# Reshaping an antibody interface with a UPF0033 domain

The target is a UPF0033 domain-containing protein from Pseudomonadota, possibly a single domain of it: MSDNEQDISVIGSSCPVPLIKLSQAVAEMAQGETLTITGDDPIFEVGVRDFCEANGHEILDVKVHAGGRIEIHIKV

The starting antibody Fv, numbered sequentially along each chain, is: VH: EVQLQQPGPVLVKPGASVRMSCKASGYTFTSYVMNWVKQSHGKSLEWIGIIDSRSGVTKYNQKFKGKATLTVDTSSSTAYMELNSLTSEDSAVYYCTRLHFGYRFSIEMDYWGQGTSVTVSS VL: DVVLTQTPLSLPVNIGDQASISCKSTKSLVAEGGIINLDWYLQKPGQSPQLLIYLVSTRASGVPDRFSGSGSGTDFTLKISRVEAEDLGVYYCFQNSGGRTFGSGTKLEIK

This is the structural model for those sequences.
Amino acid sequence: MSDNEQDISVIGSSCPVPLIKLSQAVAEMAQGETLTITGDDPIFEVGVRDFCEANGHEILDVKVHAGGRIEIHIKV
Amino acid sequence: EVQLQQPGPVLVKPGASVRMSCKASGYTFTSYVMNWVKQSHGKSLEWIGIIDSRSGVTKYNQKFKGKATLTVDTSSSTAYMELNSLTSEDSAVYYCTRLHFGYRFSIEMDYWGQGTSVTVSS
Amino acid sequence: DVVLTQTPLSLPVNIGDQASISCKSTKSLVAEGGIINLDWYLQKPGQSPQLLIYLVSTRASGVPDRFSGSGSGTDFTLKISRVEAEDLGVYYCFQNSGGRTFGSGTKLEIK
């Protein structure tokens, strides 16, 4: 329960909506918990990287998939 | 000191293709998204598409799918747009512009190139 | 799908006048979390567009405080409290909440 990874899909959503959803999810998480978020908007990766830098979250991994899908694993 | 350098005017024949560049300087190219805008007859503005400089992921205005192709070369900090199968309707000024994702989830075009004028003529 | 209609299309003014430009959207621009990505750009004669206002009312760096933006939902306004000669050009609103579309443009001309 406490260290369960969240897996959020924002495929088909245009920014800023994916980043708003990331912000909402992170607000309910404890420091050290992880989540994975997947999106396909071209602003998505830049937005997630900027969000994590501004808030002190760590990007653990970024996977680029077919169709422009980008999967990002984050430690809060 | 942010600059987006675009080539000067080009004249092309109908049916041809043109590839135009947008050379970025004064910032980390892979940390921003590049946007492309068409200005017809010196007034109306239309969004063409966007490309993530890091991943090359693109999104196009439906009107320009099949017409425009966006690419990047990260080693030269240069974005490119190719327009194919040119007609007189493609005669316009084409801008590249940097898309900034900012505080409170703003998404604005904060720096613009000077534009490349394309004239399609026989 | 979202269409932005600006009025007036042409706005002749004297130096020192107040100017007001309307941008109306066919659809609410309020996104999740109350975010409104509605921007204003100015294209001076012979130049590329430049950012003036973003997020409805936030002035971009270096933009004088005589420029102000307001509005919500579908109705937005750019005001210039005292027009100066360097303000002439075409003003465009732009939305990034439902697709990406520019307004029709408003030409500010000095009488």

Every structure and binding effect described here is a computational prediction, not a laboratory measurement.

## Around target I43 and V46

The variant with heavy Y32D, heavy L99F and light R100I is predicted to be a far weaker binder than the incumbent, here the starting design. Originally, heavy L99 in CDR-H3 rests against target I43, heavy Y32 grazes target V46, and light R100 brushes target C15, D41 and I43. The variant cannot be placed reliably, so crowding by the larger phenylalanine is only one possible explanation.

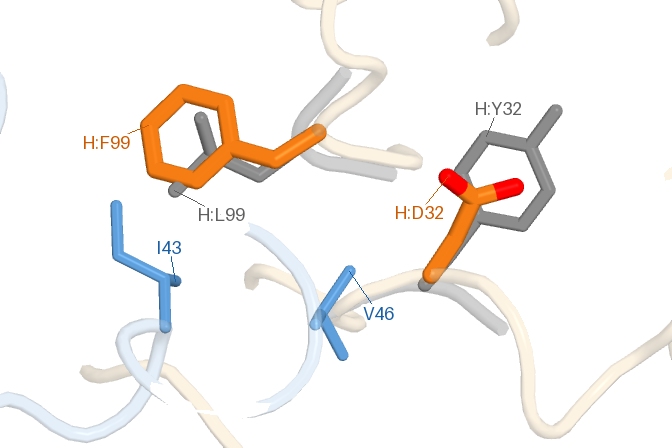
Heavy L99F and Y32D near target I43 and V46, with old side chains gray, new ones orange and target residues blue. Each close-up shows one of several predicted models, with close polar atoms joined by dashes; some don't hold up in repeat predictions, and the text doesn't count them.

If heavy V33P and light A31L are applied, binding is expected to go up. Proline in CDR-H1 keeps valine's contacts with target I43 and V46. In CDR-L1, alanine has no steady partner, whereas leucine reaches target P16 and V17. Covering that nonpolar patch plausibly supplies the gain, though neither substitution is tested alone. Both enter the incumbent.

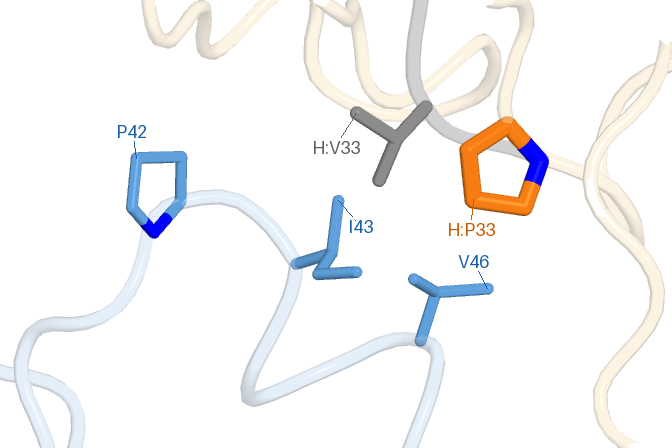
Heavy V33P beside target P42, I43 and V46.

## CDR-H2 and the CDR1 loops

Under heavy I50M, heavy V57F and light E32Q, computed affinity holds about steady. In CDR-H2, methionine meets target I43 as isoleucine does, and phenylalanine adds target I70 to the contact with P42. Light Q32 only skims target K21, on which the glutamate leans. Small gains and losses may cancel, and the incumbent stays.

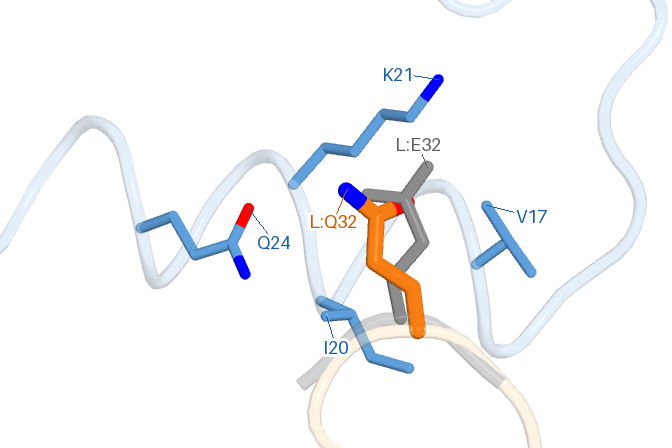
Light E32Q with target V17, I20, K21 and Q24.

The heavy S31Y and I50K variant is modelled as a much weaker binder than the incumbent. Heavy S31 only grazes target V46, but heavy I50 sits against target I43. No dependable structure emerges, although burying lysine's charge beside that hydrophobic side chain would probably be costly.

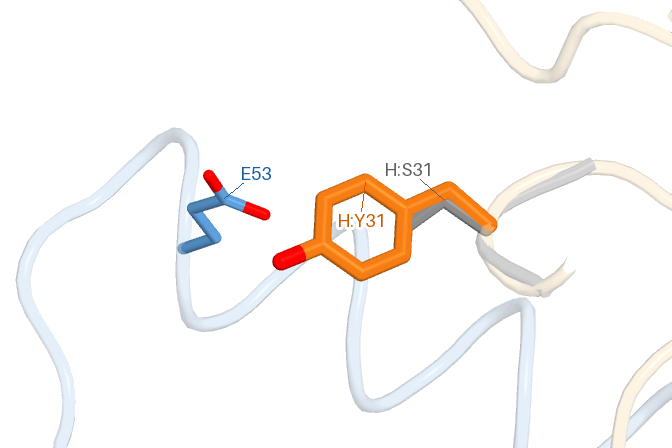
Heavy S31Y near target E53, with the variant laid onto the earlier design's pose.

If heavy I50M, light E32F and light G33T are introduced, predicted binding goes down. Methionine touches target P42 and I43, phenylalanine trades target K21 for V17 and I20, and threonine also reaches I20. Elsewhere CDR-H2 gains contacts, but heavy F101 loses target V46 and heavy F105 loses target S23. New packing in some loops may come at the expense of CDR-H3.

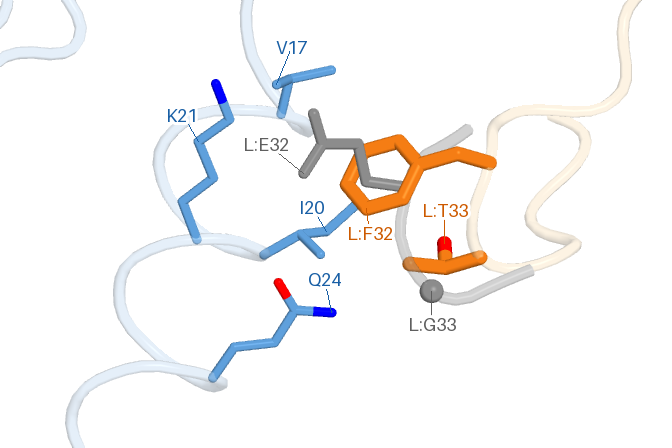
Light E32F and G33T with target V17, I20, K21 and Q24.

## CDR-H3 and the target helices

Under heavy V57I, heavy I107L and light N37S, modelled affinity rises. Heavy I57 still lies against target P42, and heavy L107 in CDR-H3 still covers target C15 and P16, while light S37 gives up a faint contact with P16. Subtle differences in shape may matter, but the contacts do not explain the gain. All three substitutions are carried forward.

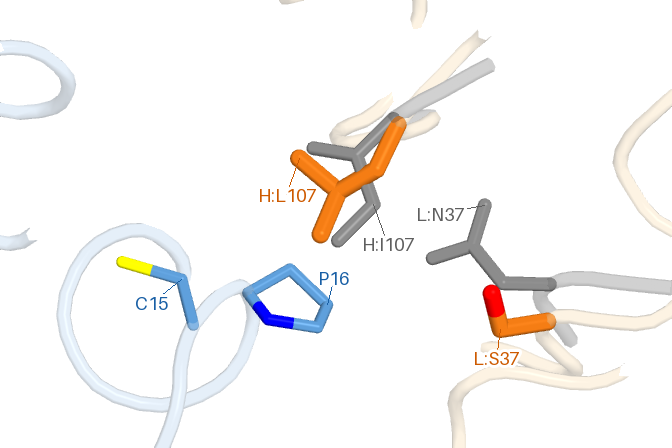
Heavy I107L and light N37S near target C15 and P16.

The heavy T30S, T58N and F105N variant is predicted to bind more weakly than the incumbent. The first two positions remain marginal to the interface. Heavy F105 spreads across target L19, I20, S23 and F51, whereas asparagine reaches only L19 and I20. A small polar amide seems a poor replacement for a ring on this mostly hydrophobic surface.

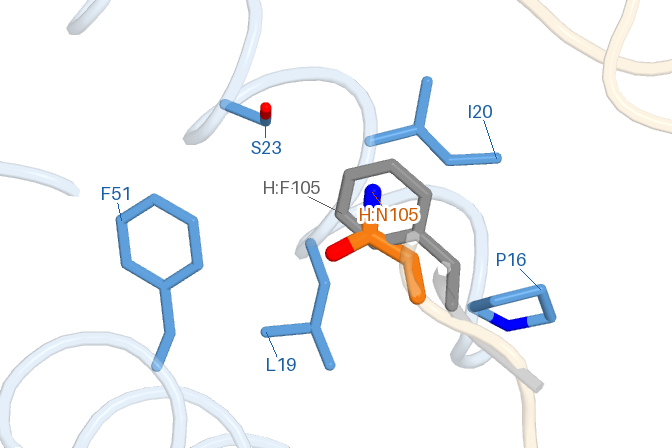
Heavy F105N with target P16, L19, I20, S23 and F51.

If heavy F101V, light E32P and light N96A are applied, binding is expected to strengthen. Valine only skims target L19, I43, G47 and D50, which phenylalanine presses against. Proline loosens contact with target I20 and K21, and light position 96 in CDR-L3 remains just within reach of target C15 and P16. Meanwhile, heavy I50 and D52 settle against target P42. Less bulk may let the antibody seat better, though no single substitution can be credited. This variant becomes the incumbent.

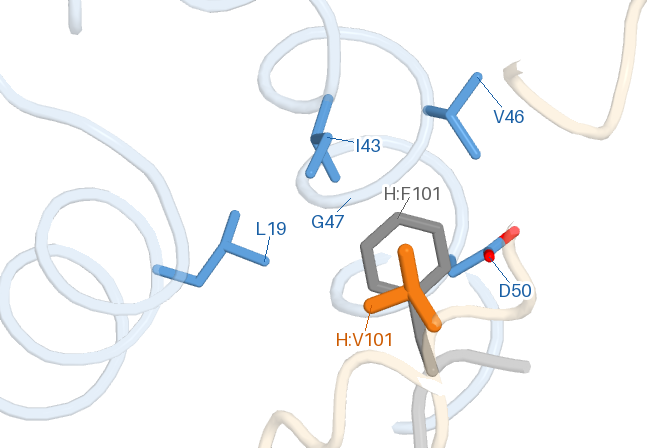
Heavy F101V with target L19, I43, V46, G47 and D50.

## The surface from target D41 to R49

Under heavy P33N, I50Y and I57D, computed affinity falls sharply. The incumbent's three nonpolar side chains together cover target P42, I43, V46, G68 and I70. The variant's placement is uncertain, but polar groups probably suit this patch poorly, and aspartate may also be repelled by target D40 and D41.

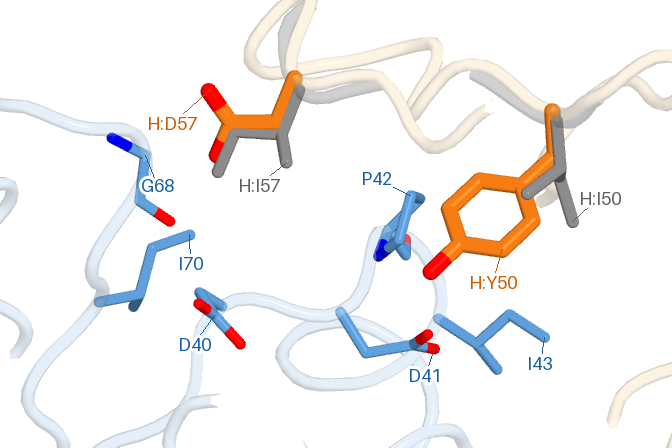
Heavy I57D and I50Y laid onto the earlier design's pose, with target D40, D41, P42, I43, G68 and I70.

The variant combining heavy P33H and light P32L is a far weaker binder in the prediction. Heavy P33 nestles against target I43 and V46, while light P32 scarcely reaches target I20 and Q24. With no reliable structure to inspect, one inference is that histidine is too large or polar for its site. Removing both prolines could also loosen the loops.

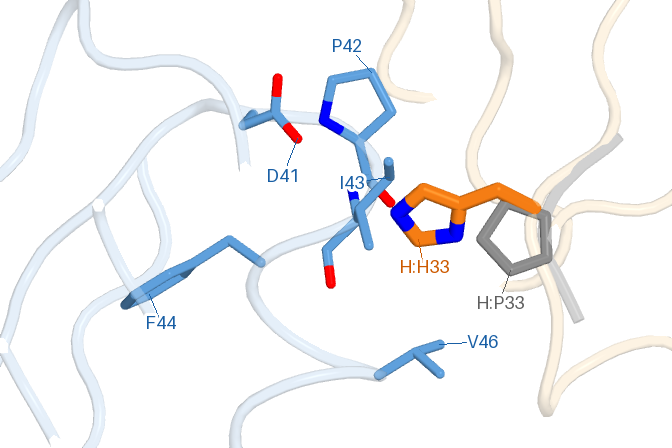
Heavy P33H laid onto the earlier design's pose, with target D41, P42, I43, F44 and V46.

If heavy R54Y, heavy F105W and light P32G are made together, predicted binding drops steeply. Heavy R54 in CDR-H2 forms a salt bridge with target E45, which neutral tyrosine cannot reproduce. Tryptophan may also overfill the site between target L19 and F51, and glycine adds flexibility. The modelled complex is too uncertain to separate these effects.

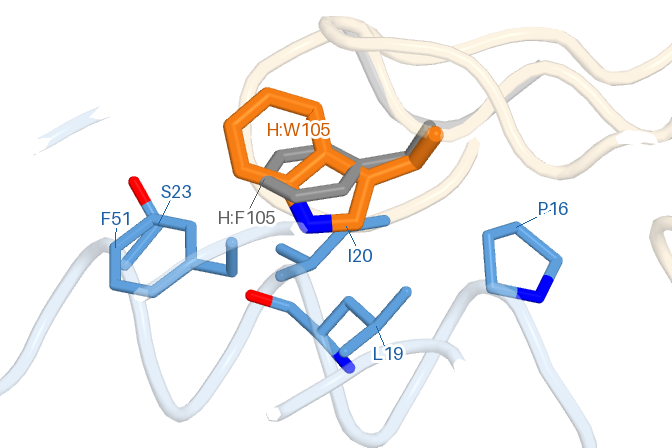
Heavy F105W with target P16, L19, I20, S23 and F51.

Under heavy R54E and light A96L, affinity is expected to fall a long way. Arginine lies close to the like charge of target R49, but reversing its charge would turn attraction to target E45 into repulsion. Leucine also adds bulk near target C15 and P16. Either could contribute, and no trustworthy pose settles the question.

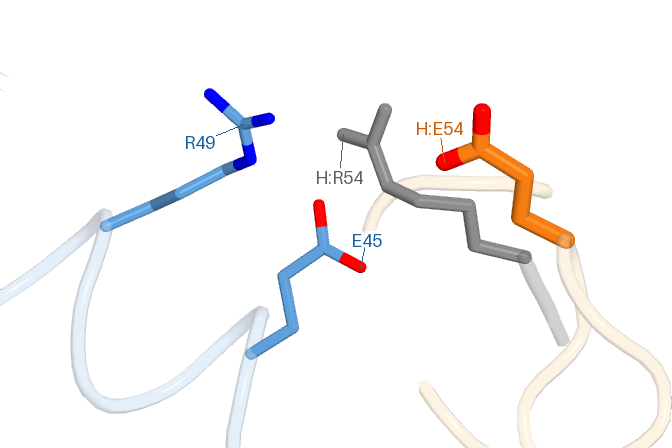
Heavy R54E with target E45 and R49.

The heavy K59T and light G33F variant is computed to be a weaker binder than the incumbent. Threonine in CDR-H2 keeps contact with target P42 but loses lysine's salt bridge to target D41 and hydrogen bond to target S14. Phenylalanine gains packing against target I20, S23 and Q24, which apparently does not compensate.

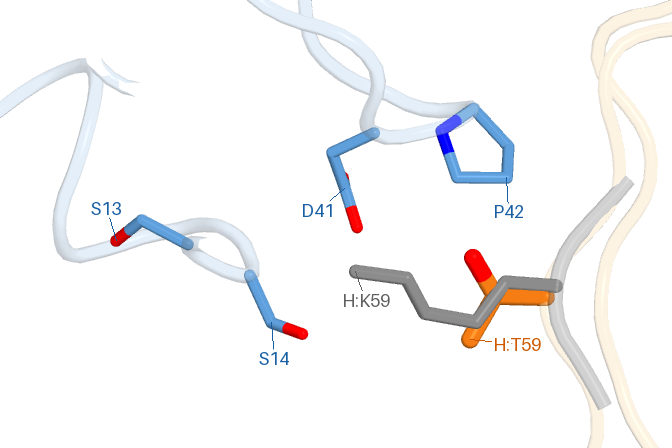
Heavy K59T with target S13, S14, D41 and P42.

If heavy R54H and F105Y are applied, modelled binding declines. Tyrosine preserves the ring's contacts and adds a hydrogen bond to target S23. Histidine replaces the salt bridge to target E45 with a hydrogen bond and no longer rests on target R49. The lost charge pairing is a likely cause, although stripping water from tyrosine's hydroxyl could also carry a cost.

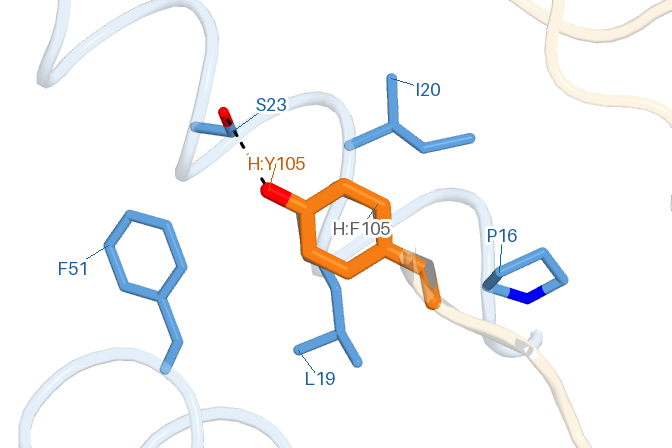
Heavy F105Y with target P16, L19, I20, S23 and F51.

## The middle and rim of the interface

Under heavy V101P and light L31I, predicted affinity is greatly reduced. Light L31 spans target P16, V17 and I20, but isoleucine retains only P16. Proline meets target V46, and heavy Y103 gains target D50, F51 and A54. However, heavy F105 leaves target S23 and F51, and heavy K59 loses its hydrogen bond to target S14. Such scattered changes suggest that the whole antibody shifts.

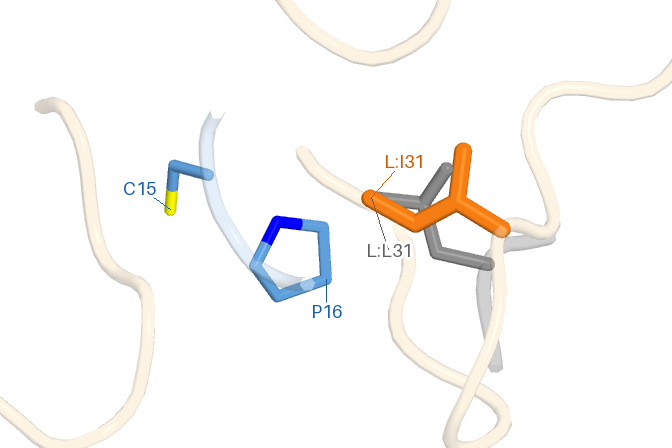
Light L31I near target C15 and P16, with the old binder laid onto the new pose.

The heavy D52H, K59V and V101F variant is expected to bind far more weakly than the incumbent, and its position on the target is unresolved. Phenylalanine at heavy 101 is accommodated in earlier designs, so suspicion falls more on CDR-H2. Valine cannot maintain lysine's bonds to target S14 and D41, and histidine may crowd target P42.

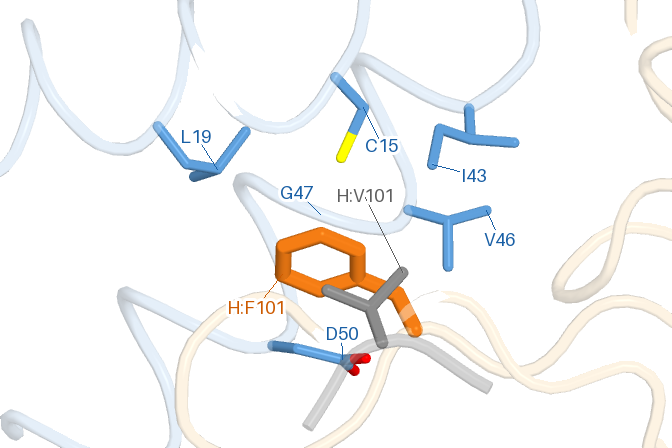
Heavy V101F with target C15, L19, I43, V46, G47 and D50.

If heavy T30Y, R54W and V101T are introduced, computed binding falls sharply. Heavy T30 and V101 touch the target only lightly, so losing the salt bridge from heavy R54 to target E45 is the simplest explanation. Without a credible pose, the other substitutions cannot be excluded.

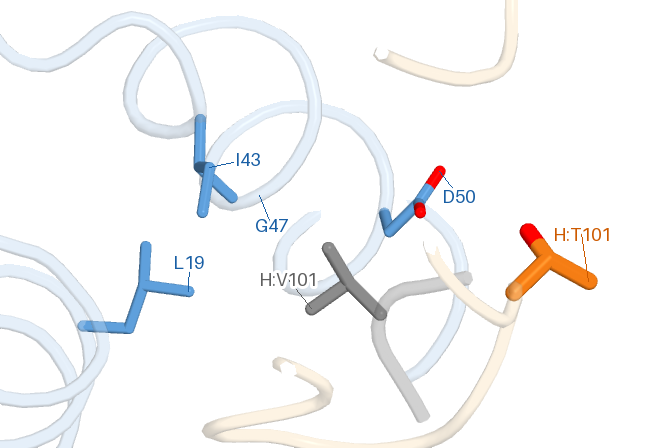
Heavy V101T laid onto the earlier design's pose, with target L19, I43, G47 and D50.

Under heavy R54D, light G33Q and light A96F, modelled affinity drops far below the incumbent's. Aspartate would face target E45 with a like charge, phenylalanine might crowd target C15 and P16, and glutamine adds a side chain near target Q24. These remain inferences, since no bound arrangement is convincing.

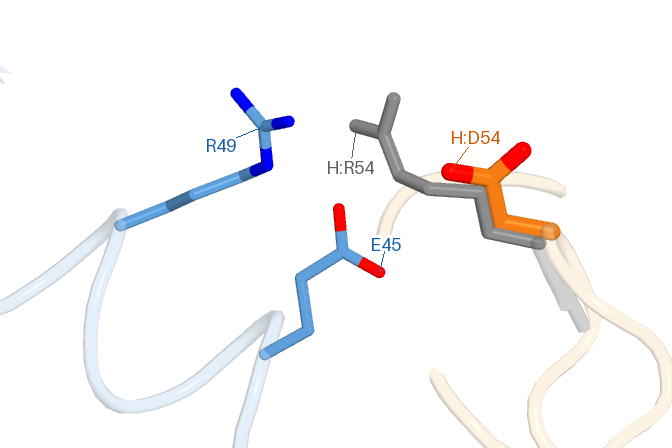
Heavy R54D laid onto the earlier design's pose, with target E45 and R49.

## The whole interface

The best design carries heavy V33P, V57I, F101V and I107L with light A31L, E32P, N37S and N96A. It is predicted to bind far better than the start, through a confidently modelled interface.

Its sequence is: VH: EVQLQQPGPVLVKPGASVRMSCKASGYTFTSYPMNWVKQSHGKSLEWIGIIDSRSGITKYNQKFKGKATLTVDTSSSTAYMELNSLTSEDSAVYYCTRLHVGYRFSLEMDYWGQGTSVTVSS VL: DVVLTQTPLSLPVNIGDQASISCKSTKSLVLPGGIISLDWYLQKPGQSPQLLIYLVSTRASGVPDRFSGSGSGTDFTLKISRVEAEDLGVYYCFQASGGRTFGSGTKLEIK

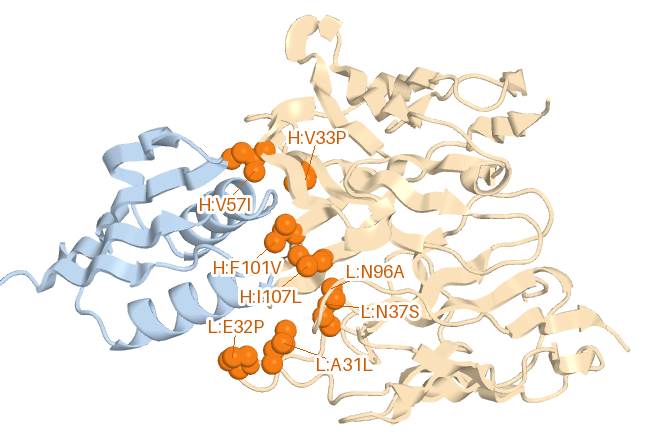
The final complex, with the target pale blue, the binder pale orange and side chains that differ from the start as orange spheres.

The predictions favor nonpolar cover over two target patches. Around target P42, I43 and V46, they favor a compact proline at heavy 33 and aliphatic side chains at heavy 50, 57 and 99. Along the target helix bearing P16, L19 and I20, they favor phenylalanine at heavy 105 and leucines at heavy 107 and light 31, supported by light I35.

Positive side chains complete the modelled interface. Heavy R54 pairs with target E45, heavy K59 engages target D41 and S14, and light R100 forms a hydrogen bond to the backbone of target C15. Every variant replacing one of them is predicted to bind worse, though always with other substitutions present.

The predictions argue against charged or polar groups on the hydrophobic patches and against bulky residues at heavy 33 or light 96. They also caution against adding contacts for their own sake: variants with extra packing at light 33 fare worse, while the best design keeps modest side chains at heavy 101, light 32 and light 96.